# Antibody substitutions against an EFTu-like domain

The surface this antibody Fv covered, on a translation elongation factor EFTu-like domain-containing protein, was a histidine-bearing loop, its neighbouring strands and a nearby stretch rich in charged residues. All structures and binding effects here were computed, not measured.

Target: MEEKIGEVTHYFGHIPAGIFKLAGTLKRGDKVHVKGATTDFTQEITSMQVDHKNVEEGKKGDEVGVEIDQKVRDGDEVFLVTQ

Starting design: VH: DVQLQESGPSLVKPSQTLSLTCSVTGDSIADDDYSWIRKFPGNRLEYMGYVDKKGGTNYNPSLKSRISITRDTSKNQYYLDLNSVTTEDTATYYCANLAQGYWGQGTLVTVSA VL: DIVLTQSPATLSVTPGNSVSLSCRASQSIERRLHWYQQKSHESPRLLIKFANKLLSGIPSRFSGSGSGTDFTLSINSVETEDFGMYFCQQSQQLPLTFGGGTKLEIK

The predicted pose of the binder on its target:
């Protein structure tokens, strides 16, 4: 099952990392499915930052920085994968 | 799918400006960070800088005001200018998308009188 | 700048044997350490991202481990096409930096 929990608001290609604006709770270790016009992949969240500090969880309304496995674009949708 | 190709002169005289072009196919340079990397004789790699998806730049402080990276999104090309070169700038120059692992073939630029 | 120190500088190996290459960072880079292979007259080839994430198309005999400051690239049962230079690169802090490389050569 997948539930939309955010969207990509920025991508830093040199790390690489993405910023997710959350609409739900995201925890380190969760799997997400990132979908967009040119984007479709699943990854585990292995690192997460809020305000430049490592955190174990991000909450609704947070902008979380995450290490990203594949290129993402602003506006790509982020889904929490539960299984 | 993504291909990068460097072009430009192979010989530059000291004090001149080294100018290179990277032509990119298979991805838009407006959608990611694109870098210049050089490899000196003796196998040392040096990050020179990148241009980001909005045209902003980051430069290695070691190059200070000598470096300029620009782009033309309509041609899907980005450029390196390195001013006031010396023989110590002799290297193989690569354009690259580091995060995705795409590199050009490299071009040797020799700085010699 | 974050300094990456690779050791050994040269590693001689008979094909079929396994090897480990070291990369040490001057300060913690978490897992933002990436491994490249560069064969003679070729451009660098990205093998591993984020210390241990093998890129698609890279043989499974390659693996990576480590976090913080100490990182290892392992090659199980080295094949003749594996000889060449190996570089680590960190993306924790700008400027991006590379290690000095390890040359993997036939014994």
């Amino acid at each position: 099952m997948e539930e939309k929990i955010g969207e990509v608001t920025h991508y830093f290609g040199h790390i690489p990392a993405g910023i997710f604006k959350l609409a739900g709770t995201l925890k380190r270790g969760d799997k997400v499915h990132v979908k967009g016009a040119t984007t479709d992949f699943t990854q585990e969240i292995t690192s997460m930052q809020v305000d430049h500090k490592n955190v174990e969880e991000g909450k609704k309304g947070d902008e979380v920085g995450v290490e990203i496995d594949q290129k993402v674009r602003d506006g790509d949708e982020v889904f929490l994968v539960t299984q | 799918d993504v291909q990068l190709q460097e072009s430009g002169p192979s010989l530059v005289k000291p004090s001149q400006t080294l100018s290179l072009t990277c032509s990119v196919t298979g991805d838009s340079i407006a959608d990611d960070d694109y870098s210049w990397i050089r490899k000196f004789p003796g196998n040392r790699l040096e990050y020179m800088g990148y241009v980001d998806k909005k045209g902003g730049t980051n430069y290695n402080p070691s190059l200070k005001s000598r470096i300029s990276i620009t782009r033309d999104t309509s041609k899907n090309q980005y450029y390196l200018d390195l001013n006031s070169v010396t023989t110590e700038d002799t290297a193989t120059y690569y354009c690259a998308n580091l995060a995705q692992g795409y590199w050009g073939q490299g071009t040797l630029v020799t700085v010699s009188a | 700048d974050i300094v990456l120190t690779q050791s050994p500088a040269t590693l001689s190996v008979t094909p079929g044997n396994s090897v480990s290459l070291s990369c040490r960072a001057s300060q913690s880079i978490e897992r933002r350490l990436h491994w490249y292979q560069q064969k003679s007259h070729e451009s660098p080839r990205l093998l591993i991202k984020f210390a241990n994430k093998l890129l698609s198309g890279i043989p499974s005999r390659f693996s990576g481990s480590g976090s913080g400051t100490d990182f290892t690239l392992s090659i199980n049962s080295v094949e003749t096409e594996d000889f060449g230079m190996y570089f680590c690169q960190q993306s924790q802090q700008l400027p991006l930096t590379f290690g000095g490389g390890t040359k993997l050569e036939i014994k």

Numbering runs sequentially along each chain, not by an antibody scheme. Binder residues are marked heavy-chain or light-chain.

## 1. Heavy-chain D32F

Predicted binding by the D32F variant trailed far behind the starting design. This CDR-H1 aspartate had rested against target Y11 and K71. Phenylalanine gave no reliable pose, so a poor fit for the bulky, uncharged ring is only an inference.

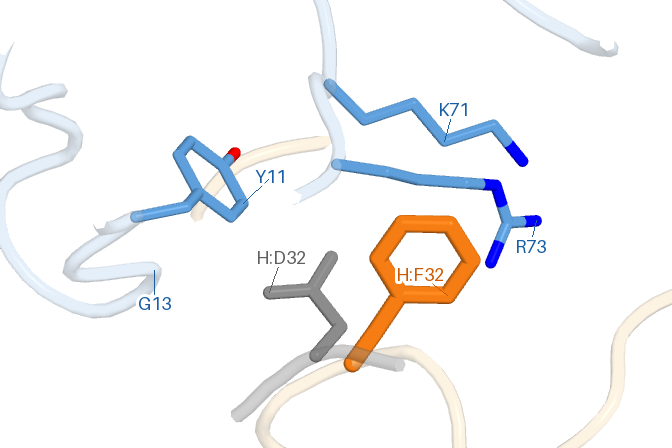
Heavy-chain D32F near target Y11, G13, K71 and R73, with the old side chain gray, the new one orange and target residues blue. Here and below, any dashes link polar atoms that lie close in one sampled model; the text counts only contacts that most of the models share.

## 2. Heavy-chain D32E

When introduced into this binder, D32E impaired predicted binding. Glutamate kept the packing on target Y11 and K71 and added a hydrogen bond to Y11, so the contacts did not explain the loss. Both replacements were larger than aspartate, suggesting limited room.

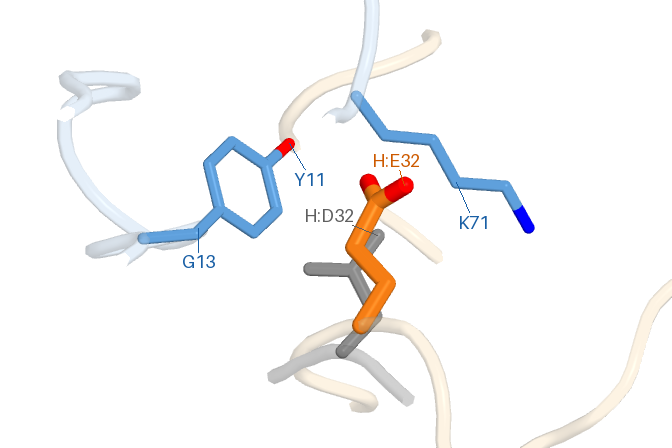
Heavy-chain D32E near target Y11, G13 and K71.

## 3. Light-chain L94Y

The predicted consequence of L94Y was weakened binding. The CDR-L3 leucine had packed against target H14, whereas the tyrosine variant could not be placed with confidence. Leucine's size and shape may have suited that histidine better.

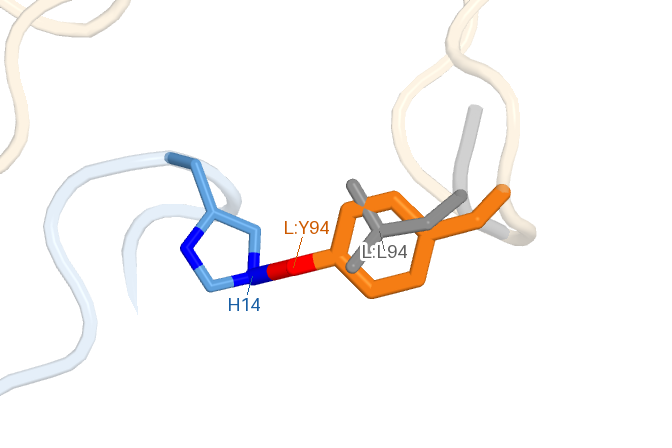
Light-chain L94Y beside target H14.

## 4. Light-chain N52S

With N52S, modelled binding stayed about where it was. Neither asparagine nor serine at this CDR-L2 position touched the target consistently, which probably explained the indifference. The starting design remained the best so far.

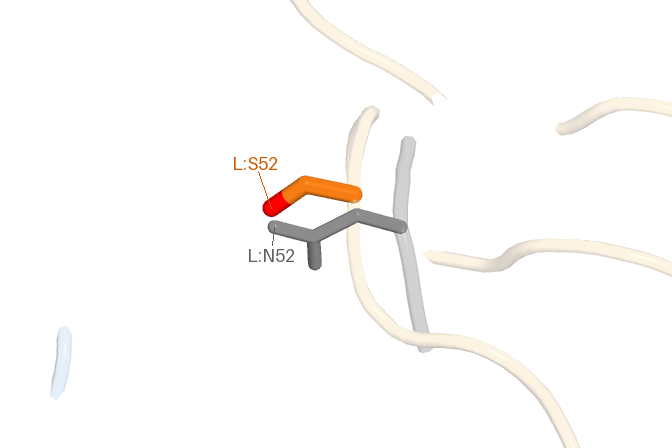
Light-chain N52S, with no target residue close enough to draw.

## 5. Heavy-chain Y50E

Benchmarked against the best design so far, Y50E ranked far lower for predicted binding. The CDR-H2 tyrosine had both packed on and hydrogen-bonded to target H14. Glutamate yielded no trustworthy pose, perhaps because it offered no ring for the histidine to lean on.

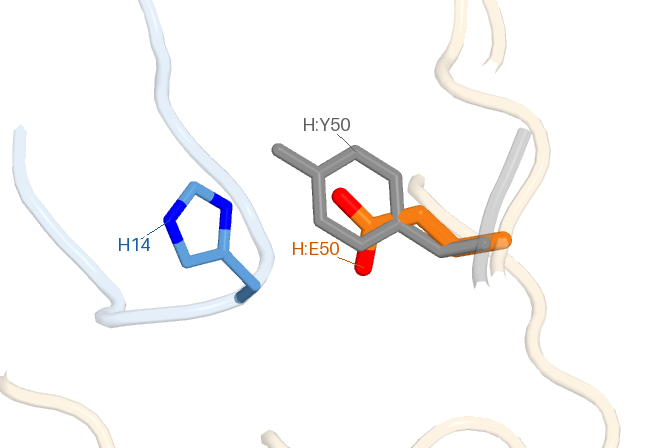
Heavy-chain Y50E beside target H14.

## 6. Heavy-chain Y50H

In the computational screen, Y50H was predicted to leave binding roughly unchanged. Histidine lost the hydrogen bond to target H14 but still packed against it. Alongside Y50E, this suggested that the ring mattered more than the hydrogen bond. Tyrosine was kept.

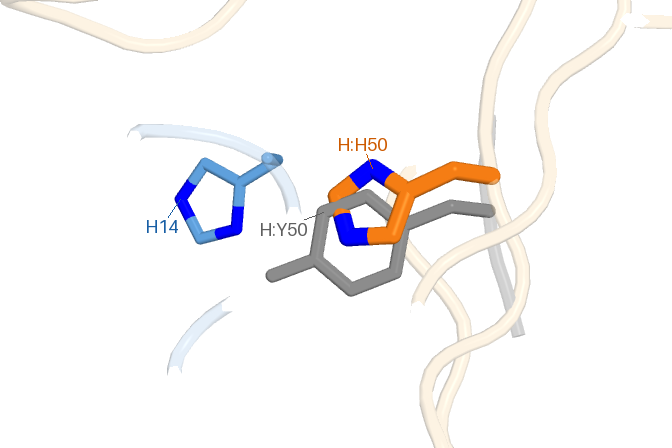
Heavy-chain Y50H beside target H14.

## 7. Heavy-chain K53Y

Predicted binding by the K53Y variant surpassed that of the best design so far, and the substitution was carried forward. The CDR-H2 lysine had made a salt bridge to target D74. Tyrosine packed against target H10, Y11 and D74, and hydrogen-bonded to H10, D74 and the Y11 backbone.

Heavy-chain K54 took over the salt bridge, while heavy-chain D33 lost its hydrogen bond to the target H14 backbone. The gain plausibly came from adding a well-fitted polar ring while preserving the charge pairing.

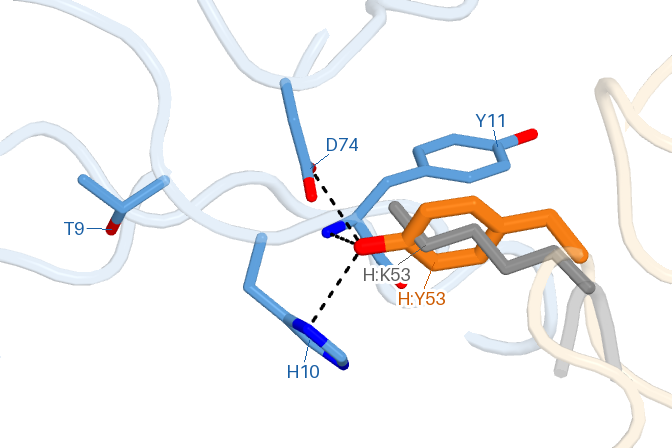
Heavy-chain K53Y near target T9, H10, Y11 and D74.

## 8. Light-chain F50E

Introducing F50E into the K53Y design severely impaired predicted binding. The CDR-L2 phenylalanine had lain against target I15, P16 and E67. Glutamate gave up that packing and put a negative charge near E67, probably adding repulsion to the loss of nonpolar contact.

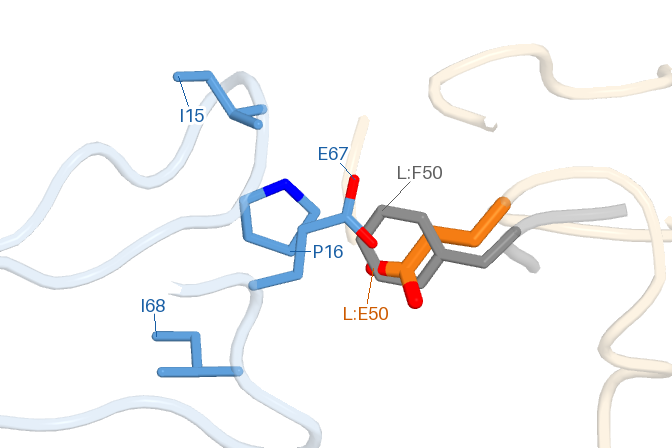
Light-chain F50E near target I15, P16, E67 and I68.

## 9. Light-chain L94D

The computed consequence of L94D was weaker binding. Aspartate only grazed target H14, where leucine had packed, and hydrogen bonds gained between heavy-chain D33 and H14 did not compensate. With tyrosine also faring worse, the site seemed to prefer a medium-sized nonpolar side chain.

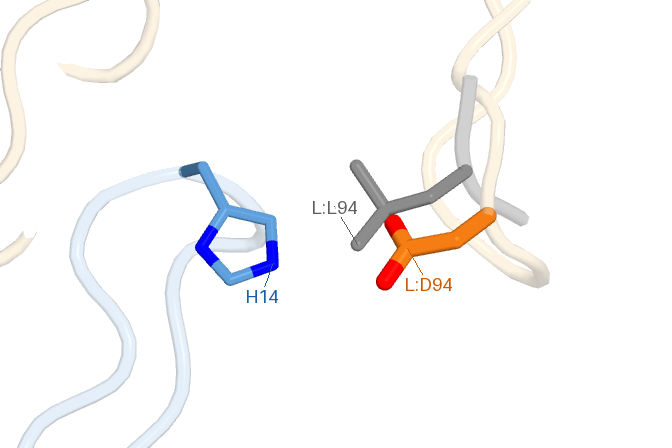
Light-chain L94D beside target H14.

## 10. Heavy-chain D31Y

With D31Y, predicted binding went up, and the substitution joined K53Y in the best design so far. The CDR-H1 aspartate had packed on target R73 and formed a salt bridge with it. Tyrosine kept only the packing. Aromatic rings can lie favorably against arginine, which may have been worth more here than the charge pair.

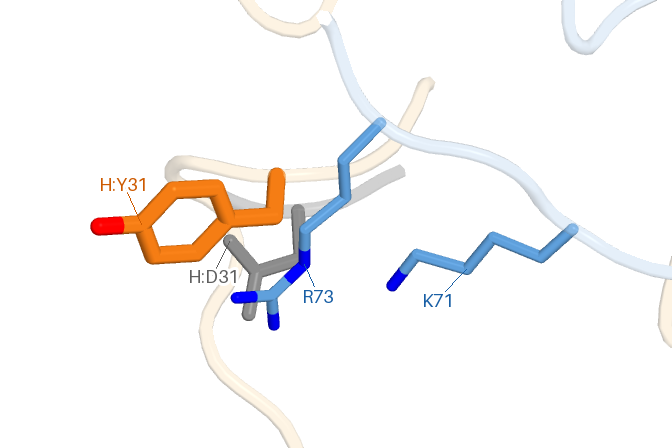
Heavy-chain D31Y near target K71 and R73.

## 11. Light-chain F50N

Against the best design so far, F50N ranked far lower for predicted binding. Asparagine still touched target E67 but lost phenylalanine's packing on I15 and P16. The salt bridge from light-chain R32 to target E67 and the hydrogen bond from heavy-chain Y50 to target H14 also disappeared. Since neutral asparagine and charged glutamate both fared badly, lost nonpolar packing was the likely common cause.

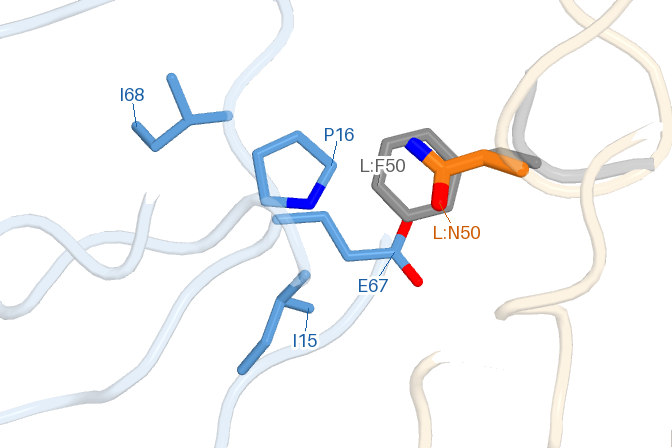
Light-chain F50N near target I15, P16, E67 and I68.

## 12. Heavy-chain Y53K

The reversion Y53K was predicted to weaken binding greatly. Lysine regained its salt bridge to target D74 but lost tyrosine's contacts with H10 and Y11. Heavy-chain K54 let go of target H10 and D74, and heavy-chain D32 lost a salt bridge to target K71. Tyrosine thus appeared to support its neighbours' contacts too.

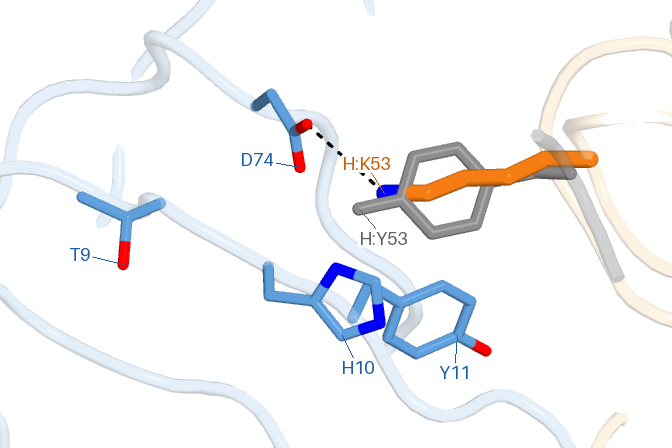
Heavy-chain Y53K near target T9, H10, Y11 and D74.

## 13. Heavy-chain Y53W

Modelled binding by the Y53W variant fell far short of the best design so far. Tryptophan packed on target Y11 and R73, but lost tyrosine's hydrogen bonds and its packing on H10 and D74. The salt bridge from heavy-chain D32 to target K71 went too, as did the hydrogen bond from light-chain H34 to the target I15 backbone. Aromaticity alone seemed insufficient without tyrosine's shape and hydroxyl.

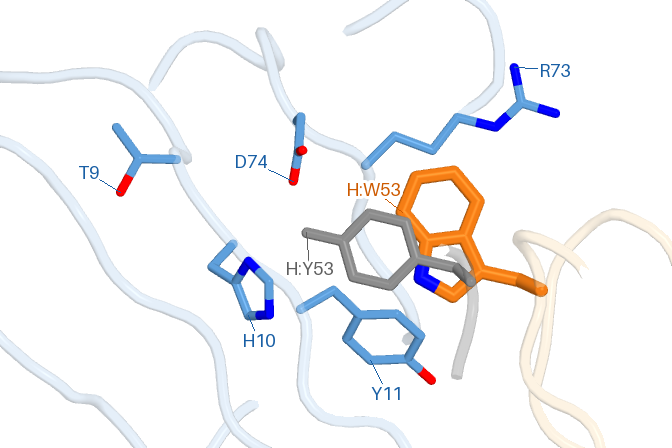
Heavy-chain Y53W near target T9, H10, Y11, R73 and D74.

## 14. Light-chain S91F

Once introduced, S91F sharply impaired predicted binding. The CDR-L3 serine had packed on target I15 and hydrogen-bonded to its backbone. Phenylalanine kept the packing but could not form that bond, and light-chain R32 lost its packing on I15. The ring probably crowded the spot, and new heavy-chain contacts with target H14 did not make up for it.

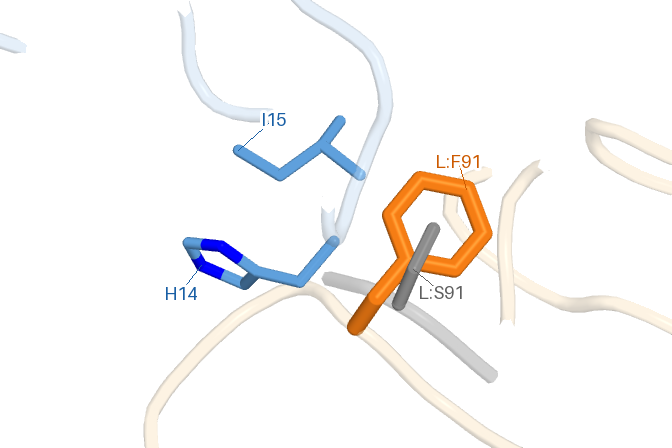
Light-chain S91F near target H14 and I15.

## 15. Heavy-chain Q100W

The predicted consequence of Q100W was strengthened binding, and it was kept. The CDR-H3 glutamine had scarcely reached target K71. Tryptophan packed against target P16, I68, D69, Q70 and K71 and hydrogen-bonded to Y11. Its broad indole ring, which carries a hydrogen-bond donor, apparently filled space that glutamine had left unused.

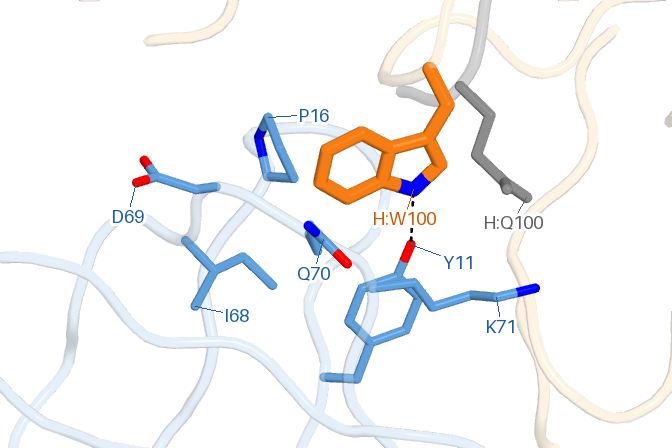
Heavy-chain Q100W near target Y11, P16, I68, D69, Q70 and K71.

## What this target wants from a binder

The best design overall carried heavy-chain D31Y+K53Y+Q100W. Its predicted binding was far better than the starting design's, with a confidently modelled interface.

Final design: VH: DVQLQESGPSLVKPSQTLSLTCSVTGDSIAYDDYSWIRKFPGNRLEYMGYVDYKGGTNYNPSLKSRISITRDTSKNQYYLDLNSVTTEDTATYYCANLAWGYWGQGTLVTVSA VL: DIVLTQSPATLSVTPGNSVSLSCRASQSIERRLHWYQQKSHESPRLLIKFANKLLSGIPSRFSGSGSGTDFTLSINSVETEDFGMYFCQQSQQLPLTFGGGTKLEIK

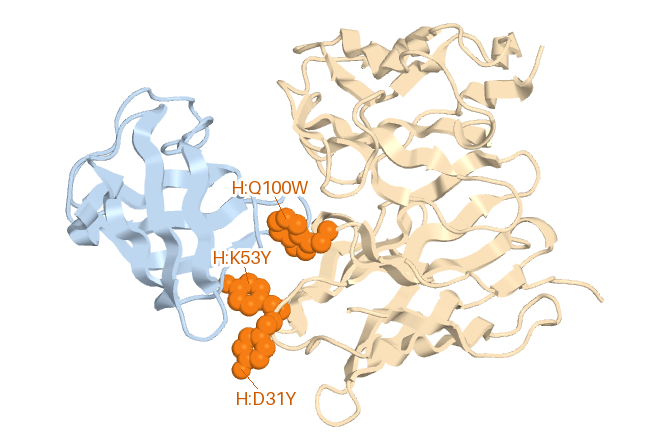
The final complex, with the target pale blue, the binder pale orange and side chains that differ from the start as orange spheres.

The predictions favored aromatics at particular heavy-chain positions: Y31 against target R73, Y53 across target H10, Y11 and D74, and W100 between target P16 and the I68–K71 stretch.

Around target H14, I15 and P16, they favored the existing fit. That meant a ring at heavy-chain 50 (tyrosine or histidine), nonpolar light-chain F50 and L94, and small, hydrogen-bonding light-chain S91. Beside target Y11 and K71, they favored the short, acidic heavy-chain D32.

Salt bridges from heavy-chain D27 and K54 and light-chain R32 and K53 reached target K71, D74, E67 and D69, respectively, though none of those binder positions was varied.

The predictions argued against extra bulk at heavy-chain 32 or light-chain 91 and 94, lysine or tryptophan at heavy-chain 53, and acids or small polar groups in place of the side chains covering the target's H14–P16 loop.